Interviewer: The target is a helix-turn-helix domain-containing protein from Actinomycetes: MSEAADRNPRVRLTSSSETGRAALATTDAAYYIGLAPATLKKWRVTGDGPPYVKIGTRIVYLVEDLHAWLLAHRIK

The starting binder is an antibody Fv: VH: EVQLEESGPELVKPGASVKISCKASGYSITLYYTNWLRQKPGQGLEWIGWVHRENTRYNEKFKDKATLTADTSSSIVYMHLSSLTSDDNAVYFCTRRFSLDGLDYWGEGTLLTVSS VL: DILMTQTPLSLPVSLGDQASISCRSSQSLLDDLGNNLLEWYLQKPGQSPTLLIYKASNRASGVPDRFSGSGSGTDFTLKISRVEAEDLGVYYCFQQIELPATFGAGTKLEVK

A model of the two together, with the target as the first chain:
């Protein structure tokens, strides 16, 4: 468990990844795949990169999808 | 085996709508962006847009003409074309895109003929 | 919108000749990762297009090594070292670095 995530709303990086919920915001998703958040933002427009889910105005990436995307690159 | 199976040819009257289907097999449509293209008789290729889950982007030229949807549970992607005129006579292709690797598998194309 | 200009529009060849097709884009196709996001497609008569080259120079799976792509930025070339009958058709360059994604007008490769 993360002290900051439990009691401090200013940092949310770890709550999604720590819960194993497999949903990450753009910055955390970029970190997960080793790329810049700006790259993911550009790819959301062009239809490249890992798939994403839109919930209202929020964008999340399912870790399952990020993992599958990485594996497809390694196999190729 | 990866396959994109489009619905068959359509002959429709002006002003009608049509819904073209693209059934994917051999892969998960949740990992790939499904793109749609148009080719008028004797002409080149035009990009219409892409769909993935509930997410879409459209060429502005087609924003009032085409609506793209995906049914992940059936692995079918749809393109709905409205207010058809003879200007919409074309073959319509679905194709998939994995990241920057290009459009690697294509449907056979759906011929749309709008008769007057 | 990024304009893709192909030359020539028609390219008559004898089988066994080398063929060269040019594509120029109105804006750079270089992304922030260093990739040149230019693709080449072949559409044989009565068929769907097939991917030949992605990222300017990578051959797609199953594409013979007589096909090669080169170029960067705004200038790209597709070469066929020895044209075979199955290579005849219309060749398109394509970009999806910026929406709307756009194709060149096509280059028809045909026998003299």
């Amino acid at each position: 468990m993360s002290e900051a995530a439990d009691r401090n709303p200013r940092v949310r990086l770890t709550s999604s990844s720590e819960t194993g919920r497999a949903a990450l915001a753009t910055t955390d998703a970029a970190y997960y795949i080793g790329l810049a958040p700006a790259t993911l933002k550009k790819w959301r427009v062009t239809g490249d990169g890992p798939p994403y889910v839109k919930i209202g105005t929020r964008i999340v990436y399912l870790v399952e999808d990020l993992h599958a995307w990485l594996l497809a690159h390694r196999i190729k | 085996e990866v396959q994109l199976e489009e619905s068959g040819p359509e002959l429709v009257k002006p002003g009608a709508s049509v819904k073209i289907s693209c059934k994917a097999s051999g892969y998960s449509i949740t990992l790939y962006y499904t793109n749609w293209l148009r080719q008028k008789p004797g002409q080149g290729l035009e990009w219409i847009g892409w769909v993935h889950r509930e997410n879409t982007r459209y060429n502005e030229k087609f924003k009032d003409k085409a609506t793209l949807t995906a049914d992940t549970s059936s692995s079918i992607v749809y393109m709905h074309l409205s207010s058809l005129t003879s200007d919409d006579n074309a073959v319509y292709f679905c194709t998939r895109r994995f990241s920057l690797d290009g459009l690697d598998y294509w449907g056979e194309g759906t011929l749309l003929t709008v008769s007057s | 919108d990024i304009l893709m200009t192909q030359t020539p529009l028609s390219l008559p060849v004898s089988l066994g000749d080398q063929a060269s097709i040019s594509c120029r884009s109105s804006q750079s196709l270089l992304d922030d990762l260093g990739n040149n996001l230019l693709e080449w497609y072949l559409q044989k008569p009565g068929q769907s297009p097939t991917l030949l080259i992605y990222k300017a120079s990578n051959r797609a799976s199953g594409v013979p090594d007589r096909f090669s792509g080169s170029g960067s930025g705004t200038d790209f070339t597709l070469k066929i070292s020895r044209v075979e009958a199955e290579d005849l058709g219309v060749y398109y360059c394509f970009q999806q670095i910026e929406l709307p994604a756009t194709f060149g007008a096509g280059t028809k490769l045909e026998v003299k």

Where do they meet?

Designer: On a helix carrying the target's Lys42 to Thr46, the loop from Gly47 to Tyr52, and a helical face from Asp65 to His73, with Lys76 beyond. HC and LC mark the binder's heavy and light chains, each numbered sequentially; other residues are the target's. Every structure and outcome here is a computed prediction, not a measurement.

Interviewer: HC Arg57 rests on Val45, and LC Asp32 forms a salt bridge with Lys42. Is HC R57E + LC D32I predicted to bind worse than the starting parent?

Designer: Yes, far worse. No reliable pose emerges. Losing the bridge or reversing the charge could be responsible.

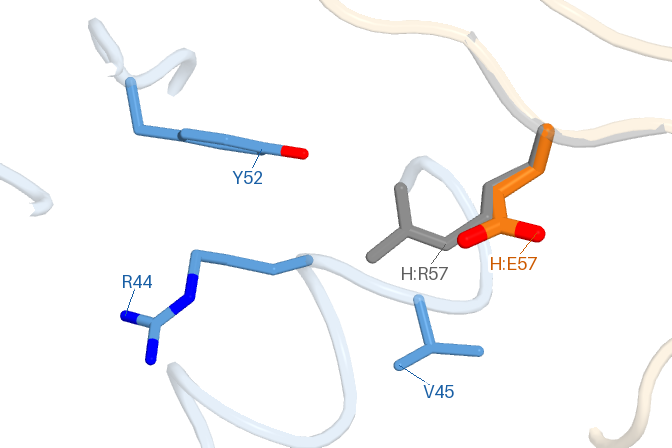
HC R57E overlaid on the parent's pose near Arg44, Val45 and Tyr52, with the old side chain gray, the new orange and target residues blue. In every panel, a dashed line is a polar contact in that particular model; the text counts only contacts that most of the models share.

Interviewer: Next is HC R57Q + HC D101Y. Arg57 lies against Val45, while Asp101 grazes Lys76. Your estimate?

Designer: Binding likely improves, making this the parent. Gln57 only brushes Val45, but Tyr101 lies against His73 and Lys76. The ring's added surface may help, though either edit could be responsible.

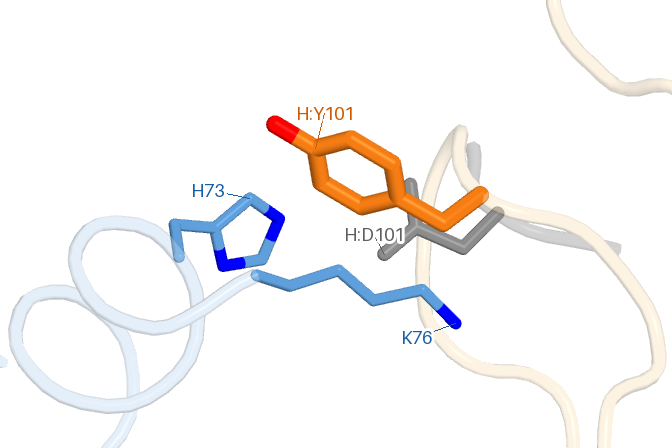
HC D101Y with the target's His73 and Lys76.

Interviewer: HC Thr30 skims Pro51, and LC Asp32 now lacks a steady partner. Does HC T30I + LC D32F improve the binder?

Designer: It appears not; predicted binding worsens sharply. Ile30 still skims Pro51 and Phe32 finds no partner. Contacts shift elsewhere, with HC Tyr33 leaving Pro51, but don't clearly explain the drop.

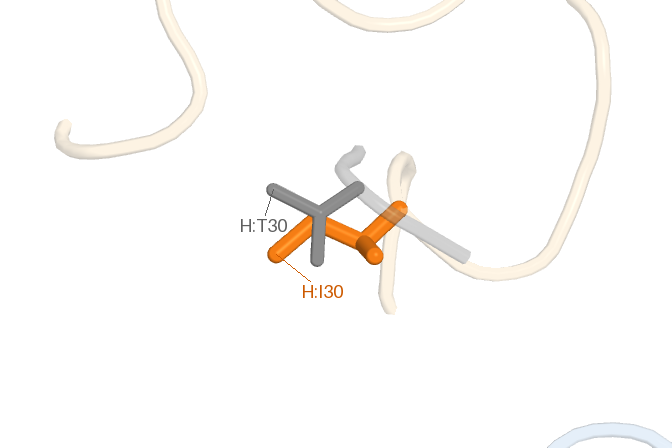
HC T30I, with no target residue close enough to draw.

Interviewer: HC Trp50 covers Val45 to Gly47 and hydrogen-bonds to the backbone there; LC Asp32 is unpaired. What happens to affinity with HC W50Q + LC D32E?

Designer: Predicted affinity falls steeply, leaving no dependable pose. Glutamine can hydrogen-bond, but probably cannot replace the broad indole surface.

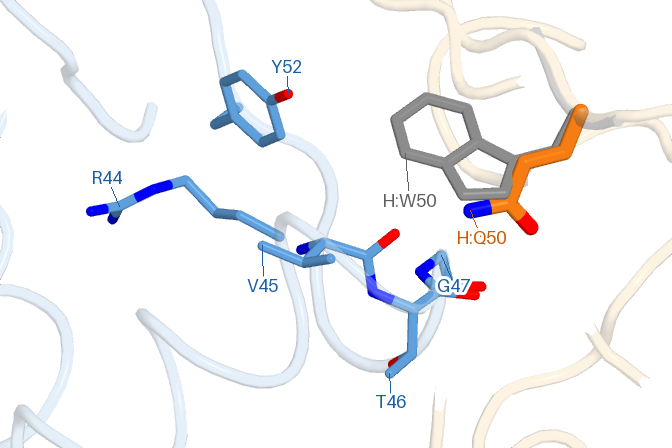
HC W50Q overlaid on the parent's pose near the target's Arg44 to Gly47 and Tyr52.

Interviewer: HC Gln57 brushes Val45. HC Ser99 sits against Trp69, hydrogen-bonding to it and the Gly49 backbone. Is HC Q57S + HC S99F expected to bind worse?

Designer: Yes, much worse. Ser57 still brushes Val45, and Phe99 reaches Trp43, Asp48, Trp69 and His73. That bulk apparently fails to repay the lost hydrogen bonds.

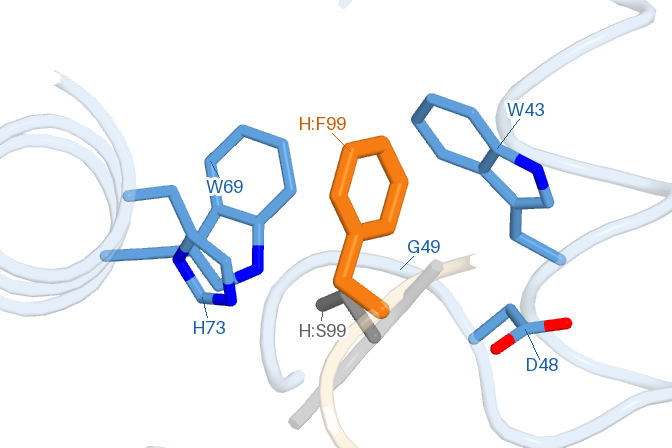
HC S99F with the target's Trp43, Asp48, Gly49, Trp69 and His73.

Interviewer: HC Arg53 touches Val53 and pairs with Asp65; HC Phe98 meets Ala72, His73 and Lys76. How would HC R53G + HC F98Y fare?

Designer: It likely impairs binding. Gly53 makes no steady contact and Tyr98 merely grazes Ala72. Both the salt bridge and the ring's packing plausibly mattered.

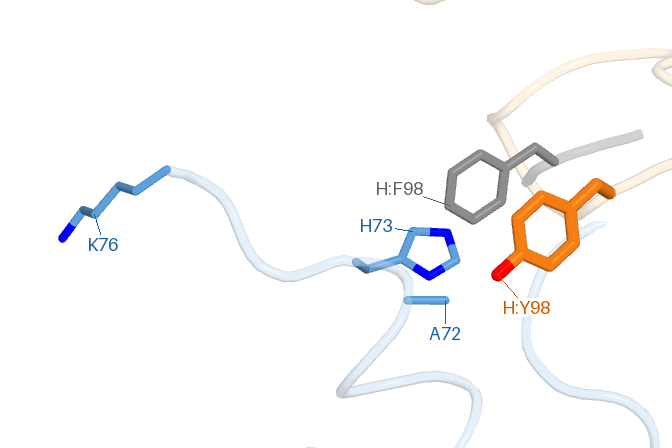
HC F98Y with the target's Ala72, His73 and Lys76.

Interviewer: HC Tyr33 lies on Gly47 and Pro51, and HC Ser99 bonds to Gly49 and Trp69. Is HC Y33E + HC S99N an improvement?

Designer: Apparently not; modelled binding is far worse, with no settled pose. Glutamate may be unwelcome near Asp48, and asparagine may not fit serine's space.

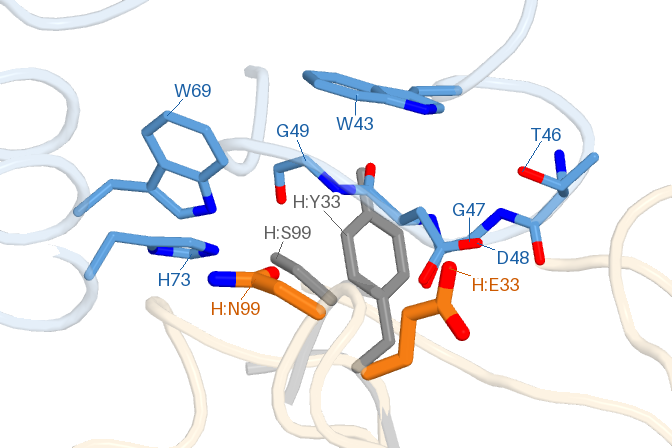
HC Y33E + HC S99N overlaid on the parent's pose near the target's Trp43, Thr46 to Gly49, Trp69 and His73.

Interviewer: HC Arg97 pairs with Asp48, and HC Tyr101 meets His73 and Lys76. What does HC R97K + HC Y101D do to affinity?

Designer: Predicted affinity rises, and this becomes the parent. Lys97 keeps the Asp48 bridge, the restored Asp101 pairs with Lys76, and HC Leu31 and Phe98 gain contact with Trp69. Matched charges may explain it; tyrosine at 101 seems dispensable.

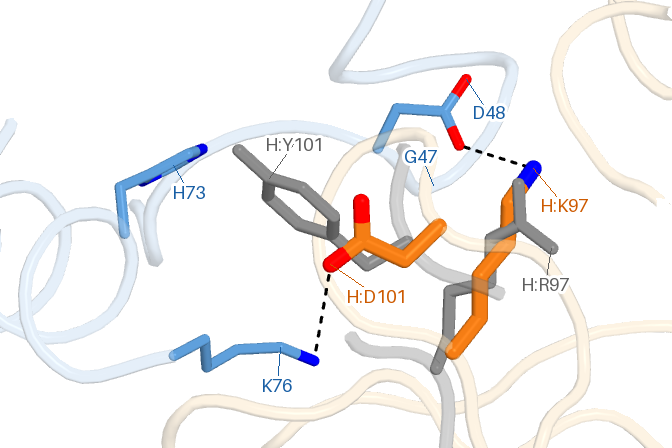
HC R97K + HC Y101D with the target's Gly47, Asp48, His73 and Lys76.

Interviewer: HC Leu31 nestles against Pro51, Ala68 and Trp69; LC Asp32 remains unpaired. Is HC L31K + LC D32Y predicted to be worse?

Designer: Yes, by a wide margin, and its placement is uncertain. Lysine probably suits that nonpolar patch poorly, though the LC edit may contribute.

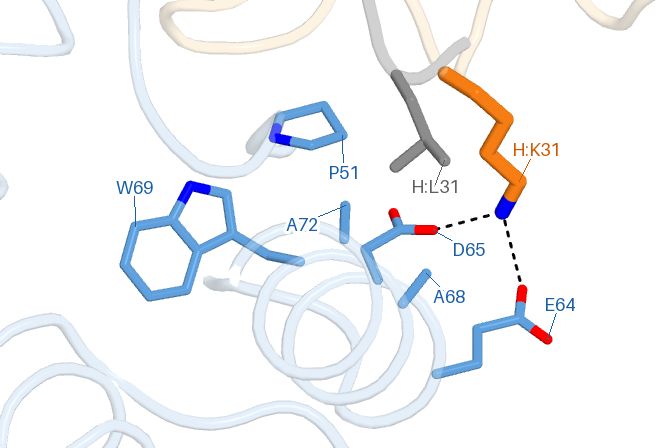
HC L31K near the target's Pro51, Glu64, Asp65, Ala68, Trp69 and Ala72.

Interviewer: LC Leu33, beside that unpaired aspartate, touches Leu35 and Trp43. Your estimate for LC D32Y + LC L33V?

Designer: It likely impairs binding greatly. Tyr32 has no steady partner and Val33 only skims Thr39. Valine may be too short for leucine's hydrophobic contacts.

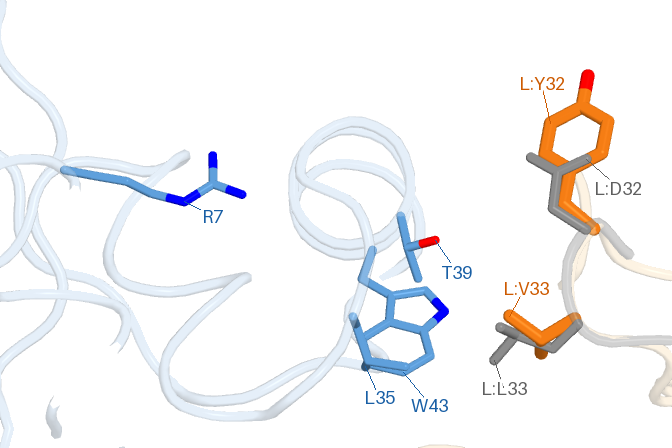
LC D32Y + LC L33V with the target's Arg7, Leu35, Thr39 and Trp43.

Interviewer: HC Ser99 now touches and hydrogen-bonds to His73, while LC Asp32 holds nothing steadily. Does HC S99G + LC D32I help?

Designer: It appears not; predicted binding drops heavily, without a credible pose. Glycine removes the hydroxyl and may loosen CDR-H3. However, every variant replacing LC Asp32 has fared badly, so blame is unclear.

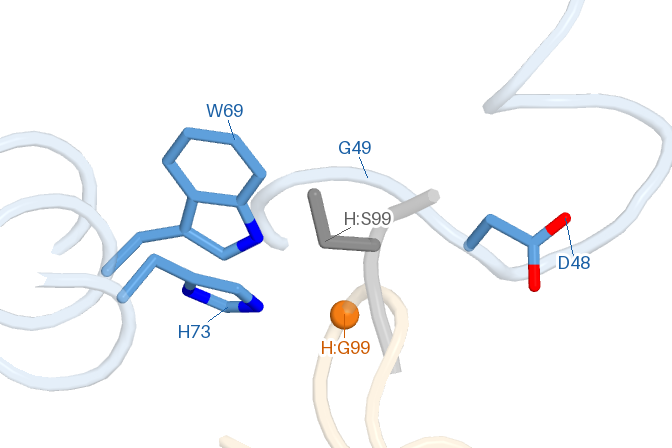
HC S99G near the target's Asp48, Gly49, Trp69 and His73.

Interviewer: HC Leu31 covers its nonpolar patch, and HC Arg53 touches Pro51 and bridges to Asp65. What happens with HC L31N + HC R53T?

Designer: Predicted affinity falls. Neither new residue holds the target steadily. Asparagine is probably too polar for the patch, and threonine, like glycine earlier, cannot form the bridge.

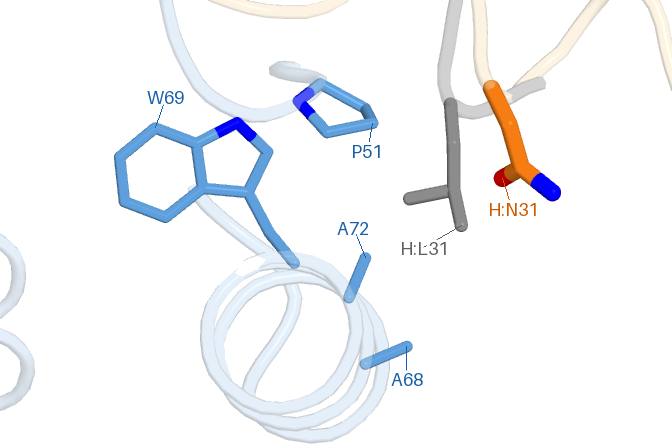
HC L31N with the target's Pro51, Ala68, Trp69 and Ala72.

Interviewer: HC Tyr32 hydrogen-bonds to Lys76, and HC Tyr33 rests on Gly47. Is HC Y32F + HC Y33L expected to be worse?

Designer: Yes, far worse, with no trustworthy pose. Both hydroxyls and one ring disappear, suggesting that hydrophobicity alone is insufficient here.

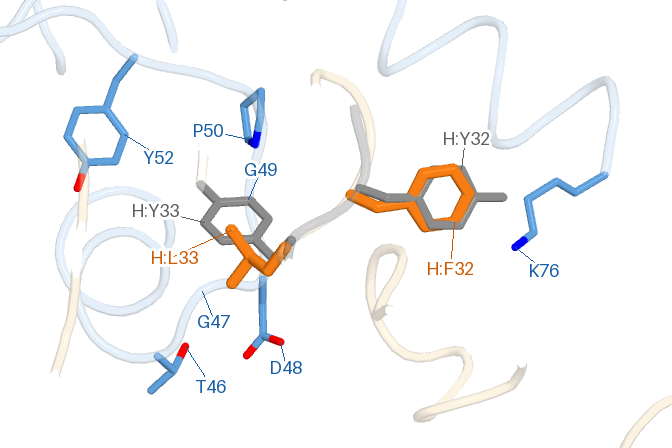
HC Y32F + HC Y33L overlaid on the parent's pose near the target's Thr46 to Pro50, Tyr52 and Lys76.

Interviewer: HC Tyr33 and Trp50 both touch Gly47, and Trp50 also covers Thr46 and Val45, bonding to the latter's backbone. Your estimate for HC Y33D + HC W50V?

Designer: Binding likely suffers severely; no convincing pose remains. Glycine leaves backbone exposed, which flat rings probably cover better than short side chains.

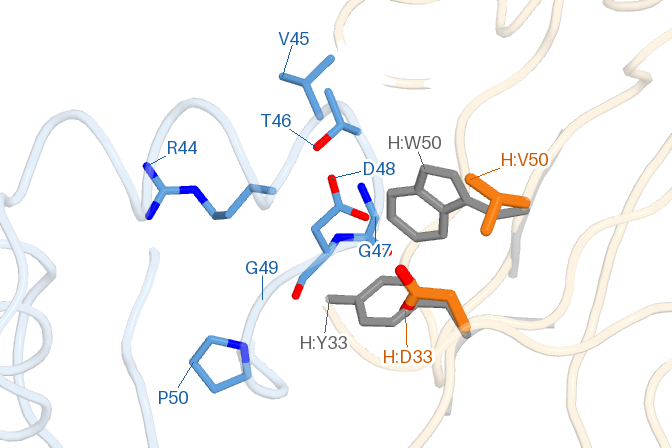
HC Y33D + HC W50V overlaid on the parent's pose near the target's Arg44 to Pro50.

Interviewer: With HC Tyr33 on Gly47 and HC Ser99 bonded to His73, does HC Y33T + HC S99M improve things?

Designer: Seemingly not; predicted binding worsens. Thr33 bonds to the Gly47 backbone and Met99 reaches Trp43, Trp69 and His73, but HC Leu31 and Phe98 lose Trp69. Methionine may displace them.

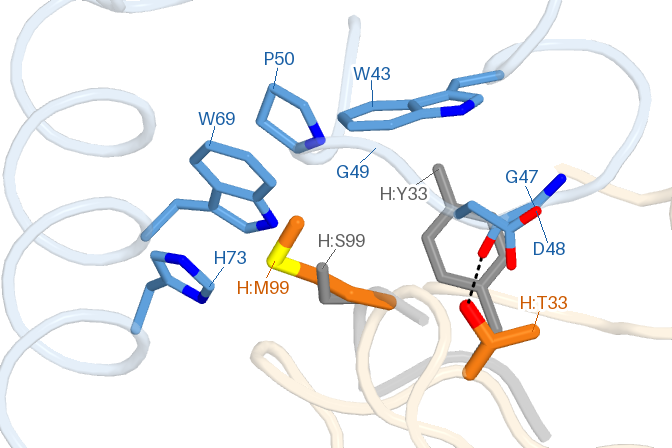
HC Y33T + HC S99M with the target's Trp43, Gly47 to Pro50, Trp69 and His73.

Interviewer: HC His52 lies against Pro51, and LC Gln96 hydrogen-bonds to the Thr46 backbone. What happens to affinity with HC H52Q + LC Q96H?

Designer: Predicted affinity rises, so both are kept. Gln52 stays on Pro51, His96 hydrogen-bonds to Asp48, and HC Tyr33 gains contact with Asp48, Gly49 and the Pro50 backbone. A fuller grip on this loop may explain the gain, though neither edit is isolated.

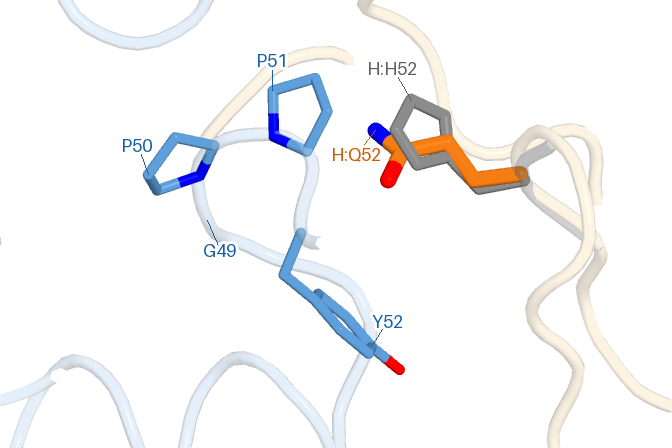
HC H52Q with the target's Gly49 to Tyr52.

Interviewer: Which design is best overall?

Designer: That one, carrying HC H52Q + HC R57Q + HC R97K + LC Q96H. It is predicted to bind far better than the start, with a confidently modelled interface.

Its sequence is: VH: EVQLEESGPELVKPGASVKISCKASGYSITLYYTNWLRQKPGQGLEWIGWVQRENTQYNEKFKDKATLTADTSSSIVYMHLSSLTSDDNAVYFCTRKFSLDGLDYWGEGTLLTVSS VL: DILMTQTPLSLPVSLGDQASISCRSSQSLLDDLGNNLLEWYLQKPGQSPTLLIYKASNRASGVPDRFSGSGSGTDFTLKISRVEAEDLGVYYCFQHIELPATFGAGTKLEVK

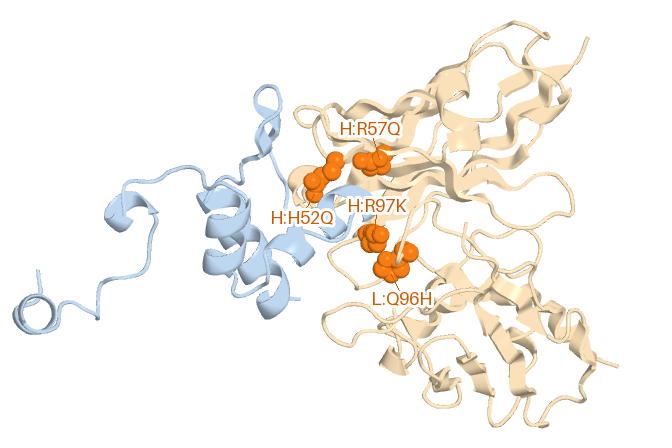
The final complex, target pale blue and binder pale orange, with side chains differing from the start as orange spheres.

Interviewer: What does this target want from a binder?

Designer: The predictions favor aromatics that can hydrogen-bond, HC Tyr33 and Trp50, along Val45 to Pro50. They favor matched charges: HC Lys97 with Asp48, HC Arg53 with Asp65, and HC Asp101 with Lys76. LC His96 adds a polar partner for Asp48, and glutamine suits HC 52 and 57. Nonpolar patches take HC Leu31 at Pro51 and Ala68, HC Phe98 at Trp69 to His73, and LC Leu33 at Leu35 and Trp43. His73 suits the small hydroxyl of HC Ser99.

They disfavor removing those rings, making HC 31 polar, enlarging HC 99, or replacing LC Asp32 despite its lack of steady contact. Since the edits come in pairs, each single-position preference remains an inference.